Nanobody design against a bdelloid protein-lysine methyltransferase

The target is the protein-lysine N-methyltransferase BYL167_LOCUS4322 from bdelloid rotifers, possibly just one domain of it.

Target sequence: MNIDDDDDGPPQLSAETLKALQEWQQEQENNKTNNVPGEDWQLSQFWYNNETATRLMNEVIAILPQNGKCACIACPTVWSLMRKEHPEMDNILFEYDTRFSTDSNSFIEYDYNDDDRIEQNYFSLKHTFDVLIIDPPFLSRECFEKVSRLVKFIGKTTPQCKHIICTGAIQEENIKDFFPGAYRVLFQPQHERNLMNPFACFVDYETKTLNTE

Starting nanobody: QVQLVESGGGLVQAGGSLRLSCAVSGRIDDTYAMGWFRQAPGKEREFVATIFWGMGAMLYADSVKGRFTISRDTAKNMVFLQMNSLKIEDTALYYCAVRKVTPYGGRIRPEGNDYWGQGTQVTVSS

A model of the two together, with the target as the first chain:
């Protein structure tokens, strides 16, 4: 009858989370339909598959101190899963797309183009976060640098803050420059969409789960 | 004021390979994406591949994934398309294009006008 209610199964995305992801994806496809045919450059967002989001969530659960704060920078898939599975966790999404602002205590609007206003915009969050999960846009080195400035402002001072950075493997030099001490782990993020860029995961602490099979 | 010149097209048998080149005149910086598109006779122009100029991230149409490889040489201001395992349906006029883009939260959006080359013909025979 309800064998699927067995607690032995792995976590799955909720219907609400799937709807949010589908709405996010549909917005990218709607931008496509407003263009002249043949001009779709497929500049779509990258979002993680369920296994990847689960692996990242499990690492955060393992490393977040009691009453600690976690921030998800531009990675709504992980944030959505953590909100569903661990609503007691203090986990905040930094994201531009306000469709994710259904819970104002867990969402903060973030535009990397406002880099010169970080202190004005985020003063109350200065040095408050214990763990940051970061998926920076890998358009340019400048984008990476701007994200690193936000992260430095809101994260607790080193070594109190732990960083999990998931980005294209070709970004390793930017990792060395902006997150000194970070190293590549065995875990490889995977996406739902047809993405040919290999991703890598970098951390600056001794991981609990990400440097094993 | 960006001009694009494609080269490297030609006649090739199915299963063969070709390498297309696109020379870009003008200044291209990290805010640009470059792409290959193709148009078969009587059909609309369709996306083939994109590469971001700054970080080199790559996107491919499903129909060419695993067979085509886009690459760039930033020092020479060139973009390339290596086409392997060619099929008859790959026959088309291939265009190089460049577009300015901007990050937009966690997204990347077009900004401004696109620039296109005149195309180079690829013909795949049985």
């Amino acid at each position: 009858m309800n064998i699927d209610d067995d607690d032995d199964g792995p976590p799955q995305l909720s219907a609400e989370t799937l709807k949010a992801l589908q709405e996010w994806q549909q917005e990218q496809e709607n931008n496509k339909t407003n263009n002249v045919p043949g001009e779709d450059w497929q500049l779509s967002q990258f979002w993680y598959n369920n296994e990847t989001a689960t692996r990242l969530m499990n690492e955060v659960i393992a490393i977040l101190p009691q009453n600690g704060k976690c921030a998800c920078i531009a990675c709504p898939t992980v944030w959505s899963l953590m909100r569903k599975e661990h609503p007691e966790m203090d986990n905040i999404l930094f994201e531009y797309d306000t469709r994710f602002s259904t819970d104002s205590n867990s969402f903060i609007e973030y535009d990397y183009n406002d880099d010169d206003r970080i202190e004005q915009n985020y003063f109350s969050l200065k040095h408050t976060f214990d763990v940051l999960i970061i998926d920076p846009p890998f358009l340019s080195r400048e984008c990476f640098e701007k994200v690193s400035r936000l992260v430095k402002f809101i994260g607790k001072t080193t070594p109190q803050c732990k960083h999990i950075i998931c980005t294209g493997a070709i970004q390793e030099e930017n990792i060395k420059d902006f997150f000194p001490g970070a190293y590549r782990v065995l875990f490889q993020p995977q996406h739902e969409r047809n993405l040919m860029n290999p991703f890598a995961c970098f951390v600056d602490y001794e991981t609990k789960t990400l440097n094993t099979e | 004021q960006v001009q694009l010149v494609e080269s490297g097209g030609g006649l090739v048998q199915a299963g063969g390979s070709l390498r297309l080149s696109c020379a870009v005149s003008g200044r291209i910086d990290d805010t640009y994406a470059m792409g290959w598109f193709r148009q078969a006779p009587g059909k609309e122009r369709e996306f083939v591949a994109t590469i971001f100029w700054g970080m080199g991230a790559m996107l491919y149409a499903d129909s060419v994934k695993g067979r085509f490889t886009i690459s760039r040489d930033t020092a020479k201001n060139m973009v390339f398309l290596q086409m392997n395992s060619l099929k008859i349906e790959d026959t088309a006029l291939y265009y190089c294009a460049v577009r300015k883009v901007t990050p937009y939260g966690g997204r990347i959006r077009p900004e401004g006008n696109d620039y296109w080359g005149q195309g180079t013909q690829v013909t795949v025979s049985s």

Numbering is sequential along each chain, with no antibody scheme. The site on the target takes in a helix around W24, a loop through E39 and W41, the region around E95, and loops near L139 and M196. Every structure here, and every gain, loss or tie, is a computational estimate rather than a measurement. Each swap is made in the binder's best design so far, the current lead.

Trial 1. R99->P changes a CDR3 arginine that rests on target W41. Against the current lead, it is predicted to leave a poorer binder, and it yields no reliable pose. Proline probably gives up the long side chain's packing while constraining the base of the loop.

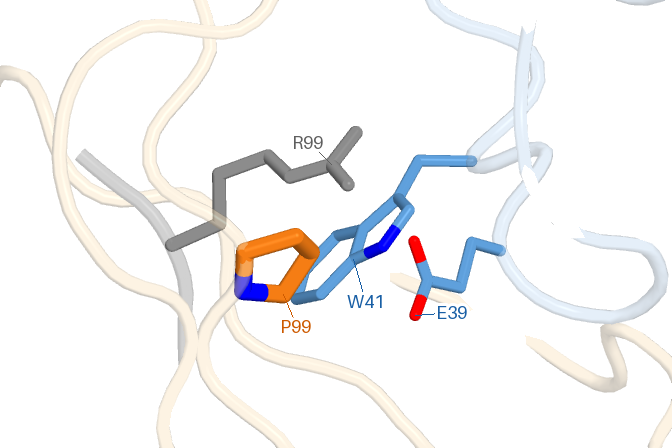
R99->P near target E39 and W41, laid onto the earlier pose, with the old side chain gray, the new one orange and target residues blue. Only one of the repeated predictions is pictured each time, with dashes for its possible hydrogen bonds; some don't hold up in repeat predictions, and the text doesn't count them.

Trial 2. G106->K replaces a CDR3 glycine that grazes target A74 and E95. Set against the current lead, its predicted binding is about the same, so it is not kept. The lysine lies against target W47 and A74, forms a salt bridge with D135, and hydrogen-bonds to the backbones of Q45 and A74. The cost of burying a charge may cancel these gains.

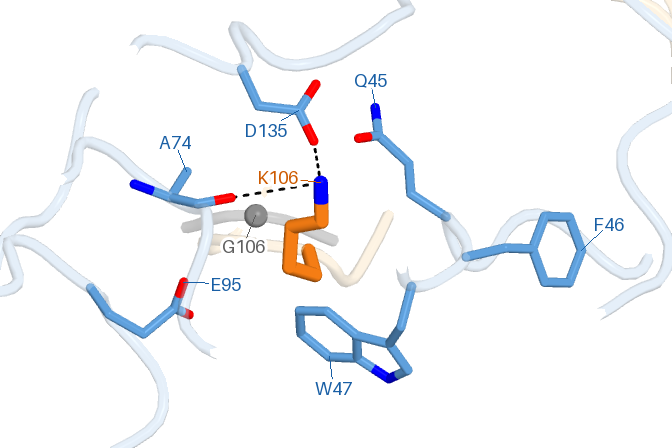
G106->K with target Q45, W47, A74 and D135.

Trial 3. D114->F changes a CDR3 aspartate that sits close to the like charge of target E39. The sequence is predicted to bind more loosely, and no dependable pose emerges. Removing the repulsion should help, so the ring may simply be too large here.

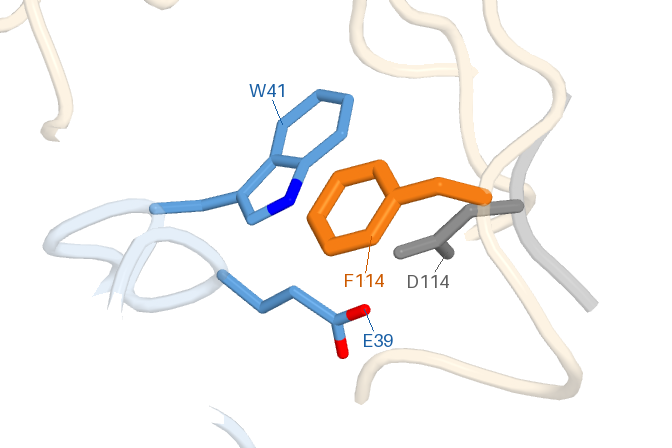
D114->F near target E39 and W41, laid onto the earlier pose.

Trial 4. D30->Y alters a CDR1 residue in contact with target S140. If it goes ahead, the current lead is expected to remain the better binder. The variant's placement is uncertain, but this spot may suit a short side chain better than a ring.

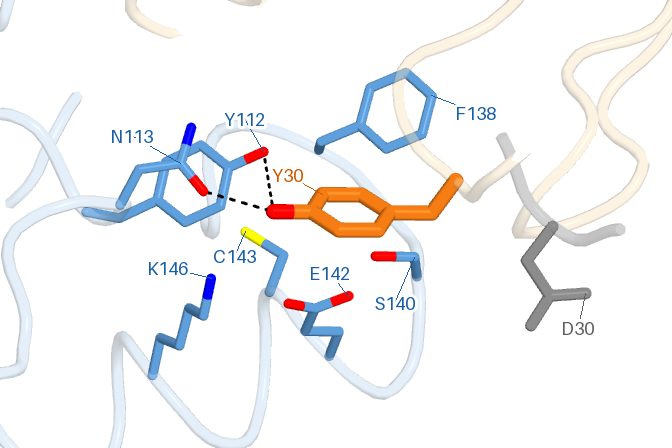
D30->Y with target F138, S140 and E142.

Trial 5. G106->E returns to the glycine beside target A74 and E95. The variant gives a predicted loss of affinity, with no trustworthy pose. Since lysine is tolerated, charge is a likelier cause than size: glutamate would approach the acidic target residues E95 and D135.

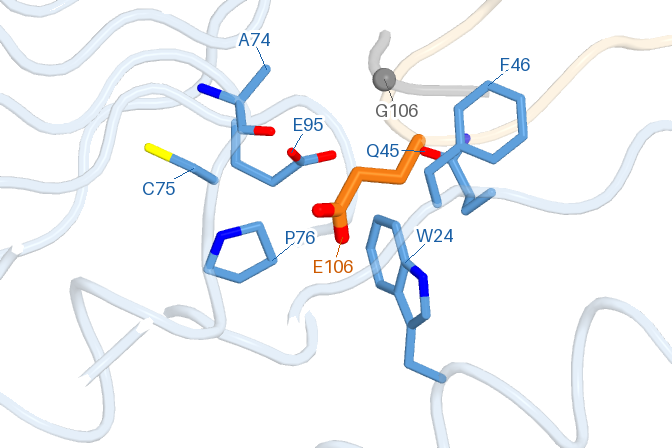
G106->E near target A74 and E95, laid onto the earlier pose.

Trial 6. F52->Y + G56->Y + D114->Y introduces three tyrosines. In CDR2, F52 lies against target L43 and L139, and G56 brushes I170 and N197; binder D114 neighbors target E39. From what the model says, the combination likely diminishes binding. The pose is unresolved, and although crowding is plausible, no single swap can be blamed.

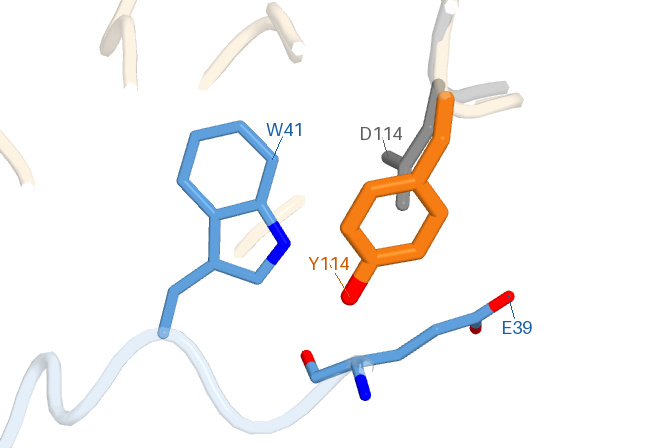
D114->Y near target E39 and W41, laid onto the earlier pose.

Trial 7. G35->M adds a side chain to a CDR1 glycine that just reaches target W41. It is predicted to leave a poorer binder, without a convincing pose. Binder A33, F37, F47 and A97 surround that tryptophan, and methionine may fill space the ring needs.

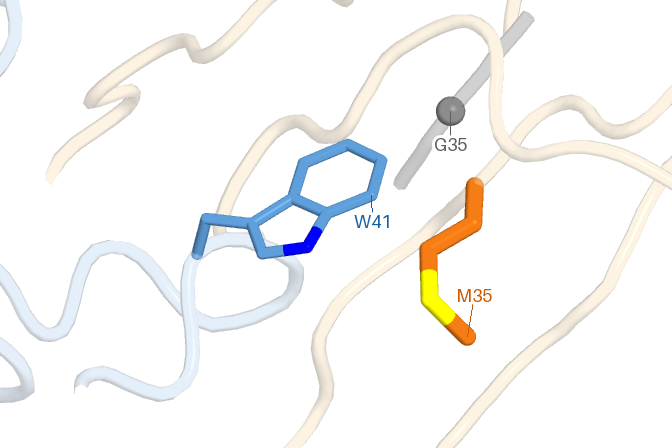
G35->M with target W41.

Trial 8. Y104->L changes a CDR3 tyrosine resting on target Y96. Its modelled binding is indistinguishable from that of the current lead, which stays. The ring may be dispensable, though the pose is too uncertain to show what leucine does instead.

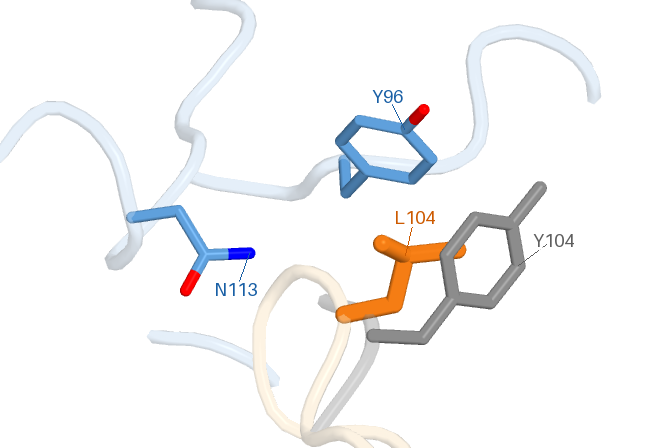
Y104->L with target Y96 and N113.

Trial 9. I28->T + R99->F + D114->A combines a CDR1 position lacking steady target contact with the arginine on target W41 and the aspartate near target E39. The sequence is predicted to bind more loosely and has no reliable pose. Losing the arginine is a suspect, as in trial 1, but this trial cannot separate the swaps.

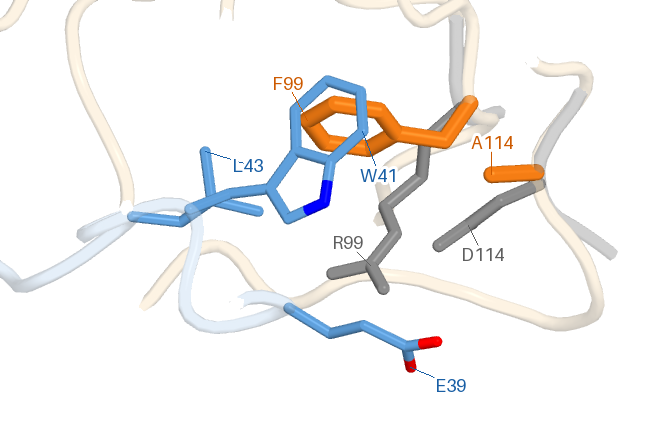
D114->A and R99->F near target E39, W41 and L43, laid onto the earlier pose.

Trial 10. M55->V shortens a CDR2 residue that touches target F138, L139, S140 and Q171 and shares a backbone hydrogen bond with L139. With this swap the current lead is expected to be roughly matched, so methionine stays. Valine loses Q171 and the hydrogen bond but retains the other packing, which may be what matters most.

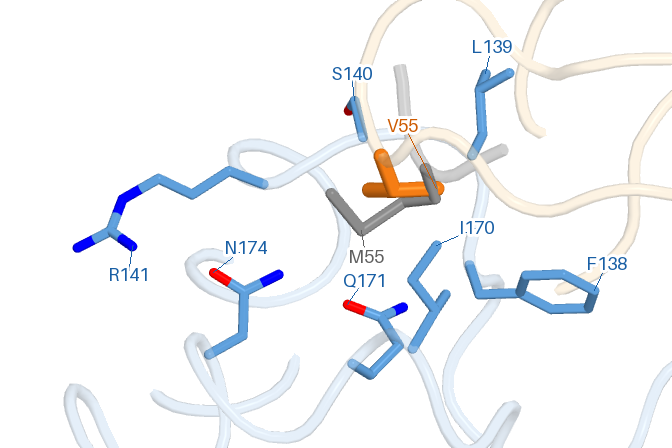
M55->V with target F138, L139, S140 and Q171.

Trial 11. D114->A, on its own, trims the aspartate beside target E39. The variant gives a predicted gain in affinity and becomes the current lead. Alanine hardly touches target E39 and W41, but binder R99 now forms a salt bridge with E39 and a hydrogen bond with target N35, while binder R107 pairs with target E95. The likely benefit is removing repulsion without adding bulk, which suggests that the other swaps caused the loss in trial 9.

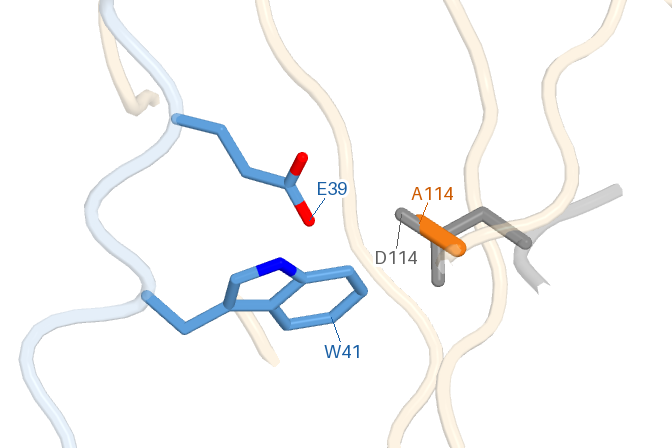
D114->A with target E39 and W41.

Trial 12. D30->T + Y104->I + R107->Q changes the residues on target S140 and Y96, along with a CDR3 arginine that lies against target W24 and W47 and pairs with E95. From what the model says, the set likely enhances binding, and all three swaps are carried forward. T30 and I104 retain their partners. Q107 keeps both tryptophans and trades the salt bridge for packing on target F46 and a hydrogen bond to its backbone. Binder R109 also gains polar contacts with target E27 and Q28. A neutral amide may suit this aromatic patch, but the credit cannot be divided.

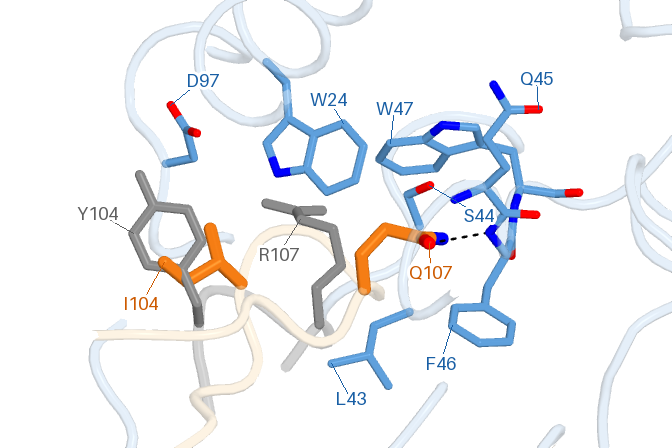
R107->Q and Y104->I with target W24, F46, W47 and D97.

Trial 13. L59->I + A97->Y + R109->F alters a CDR2 leucine on target L43 and M196, a CDR3 alanine on target W41, and the arginine engaging target E27 and Q28. Together they are predicted to leave a far poorer binder, with no credible pose. Tyrosine could crowd target W41, though either other swap may contribute.

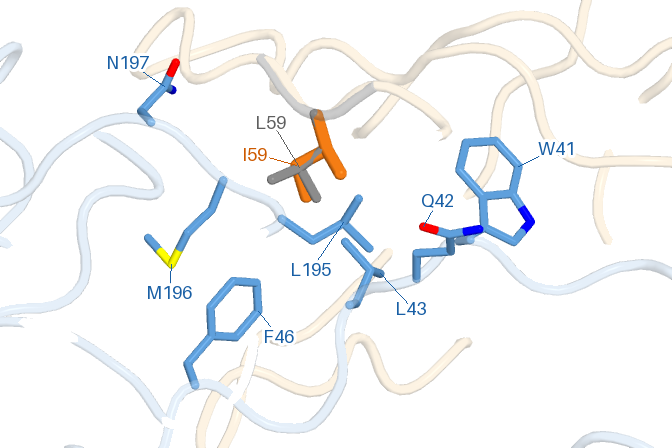
L59->I near target L43 and M196, laid onto the earlier pose.

Trial 14. G54->S + L59->D + V98->F changes that same leucine, a CDR2 glycine skimming target L139, and a CDR3 valine skimming target W41. Set against the current lead, its computed binding is far inferior, and its pose is unsettled. Aspartate is a poor chemical match for target L43 and M196, but its effect is not isolated.

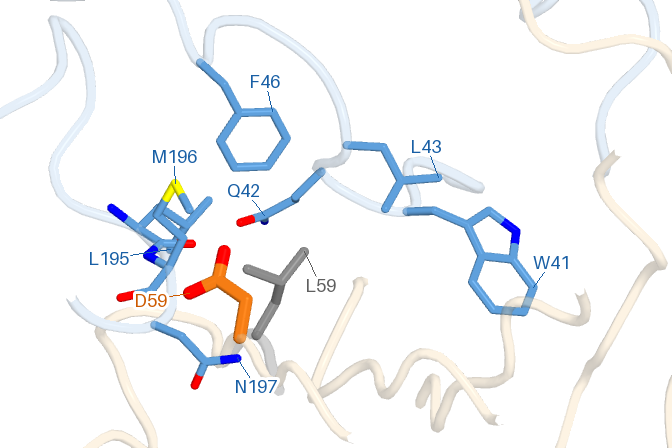
L59->D near target L43 and M196, laid onto the earlier pose.

Trial 15. G105->D replaces a CDR3 glycine whose backbone hydrogen-bonds to target E95. The sequence is predicted to bind much more loosely and finds no dependable pose. Aspartate would bring negative charge toward target E95 and D97, and might also disturb a turn that needs glycine.

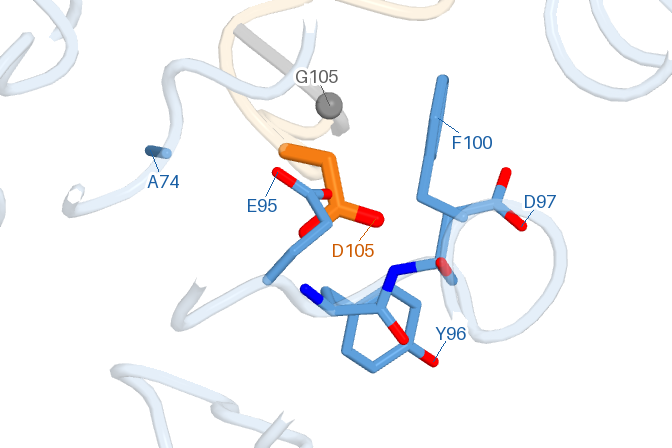
G105->D near target E95, Y96 and D97, laid onto the earlier pose.

Trial 16. R109->M changes the CDR3 arginine that pairs with target E27 and hydrogen-bonds to Q28, close to the binder's own R99 in charge. With this swap the current lead is expected to be outperformed, and the variant takes its place. Methionine settles against target W24, Q25 and S44, while binder R99 gains a salt bridge with target E29. Flexible, nonpolar packing may be worth more here than the lost polar contacts.

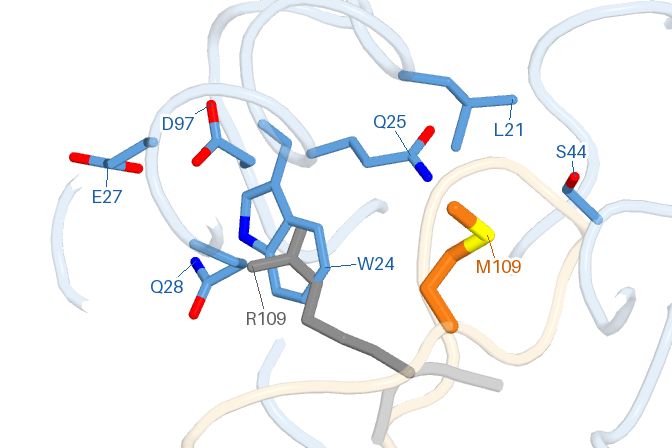
R109->M with target W24, Q25, E27, Q28 and S44.

The best design overall carries D30->T + Y104->I + R107->Q + R109->M + D114->A. It is predicted to bind far better than the start, with moderate confidence in its interface.

Final nanobody: QVQLVESGGGLVQAGGSLRLSCAVSGRIDTTYAMGWFRQAPGKEREFVATIFWGMGAMLYADSVKGRFTISRDTAKNMVFLQMNSLKIEDTALYYCAVRKVTPIGGQIMPEGNAYWGQGTQVTVSS

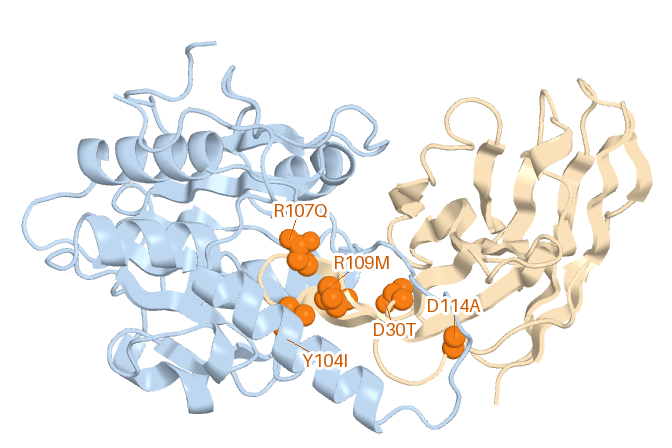
The final complex, with the target pale blue, the binder pale orange and the changed side chains as orange spheres.

The predictions favor a binder that cradles target W41 between F37, F47 and R99, with small residues at 33, 35 and 97. Binder R99 also pairs with target E29 and E39, and position 114 does best small and uncharged. Target L43, F138 and L139 take hydrophobic partners, supplied by binder F52, M55, L59 and I108, with valine tolerated at 55. Around target W24, the models favor methionine at 109 and, as a set, isoleucine at 104 and glutamine at 107, together with threonine at 30 over by target S140. They favor keeping glycine at 105, and disfavor acids at 105, 106 and 114, proline at 99, and bulky side chains at 30, 35 and 114.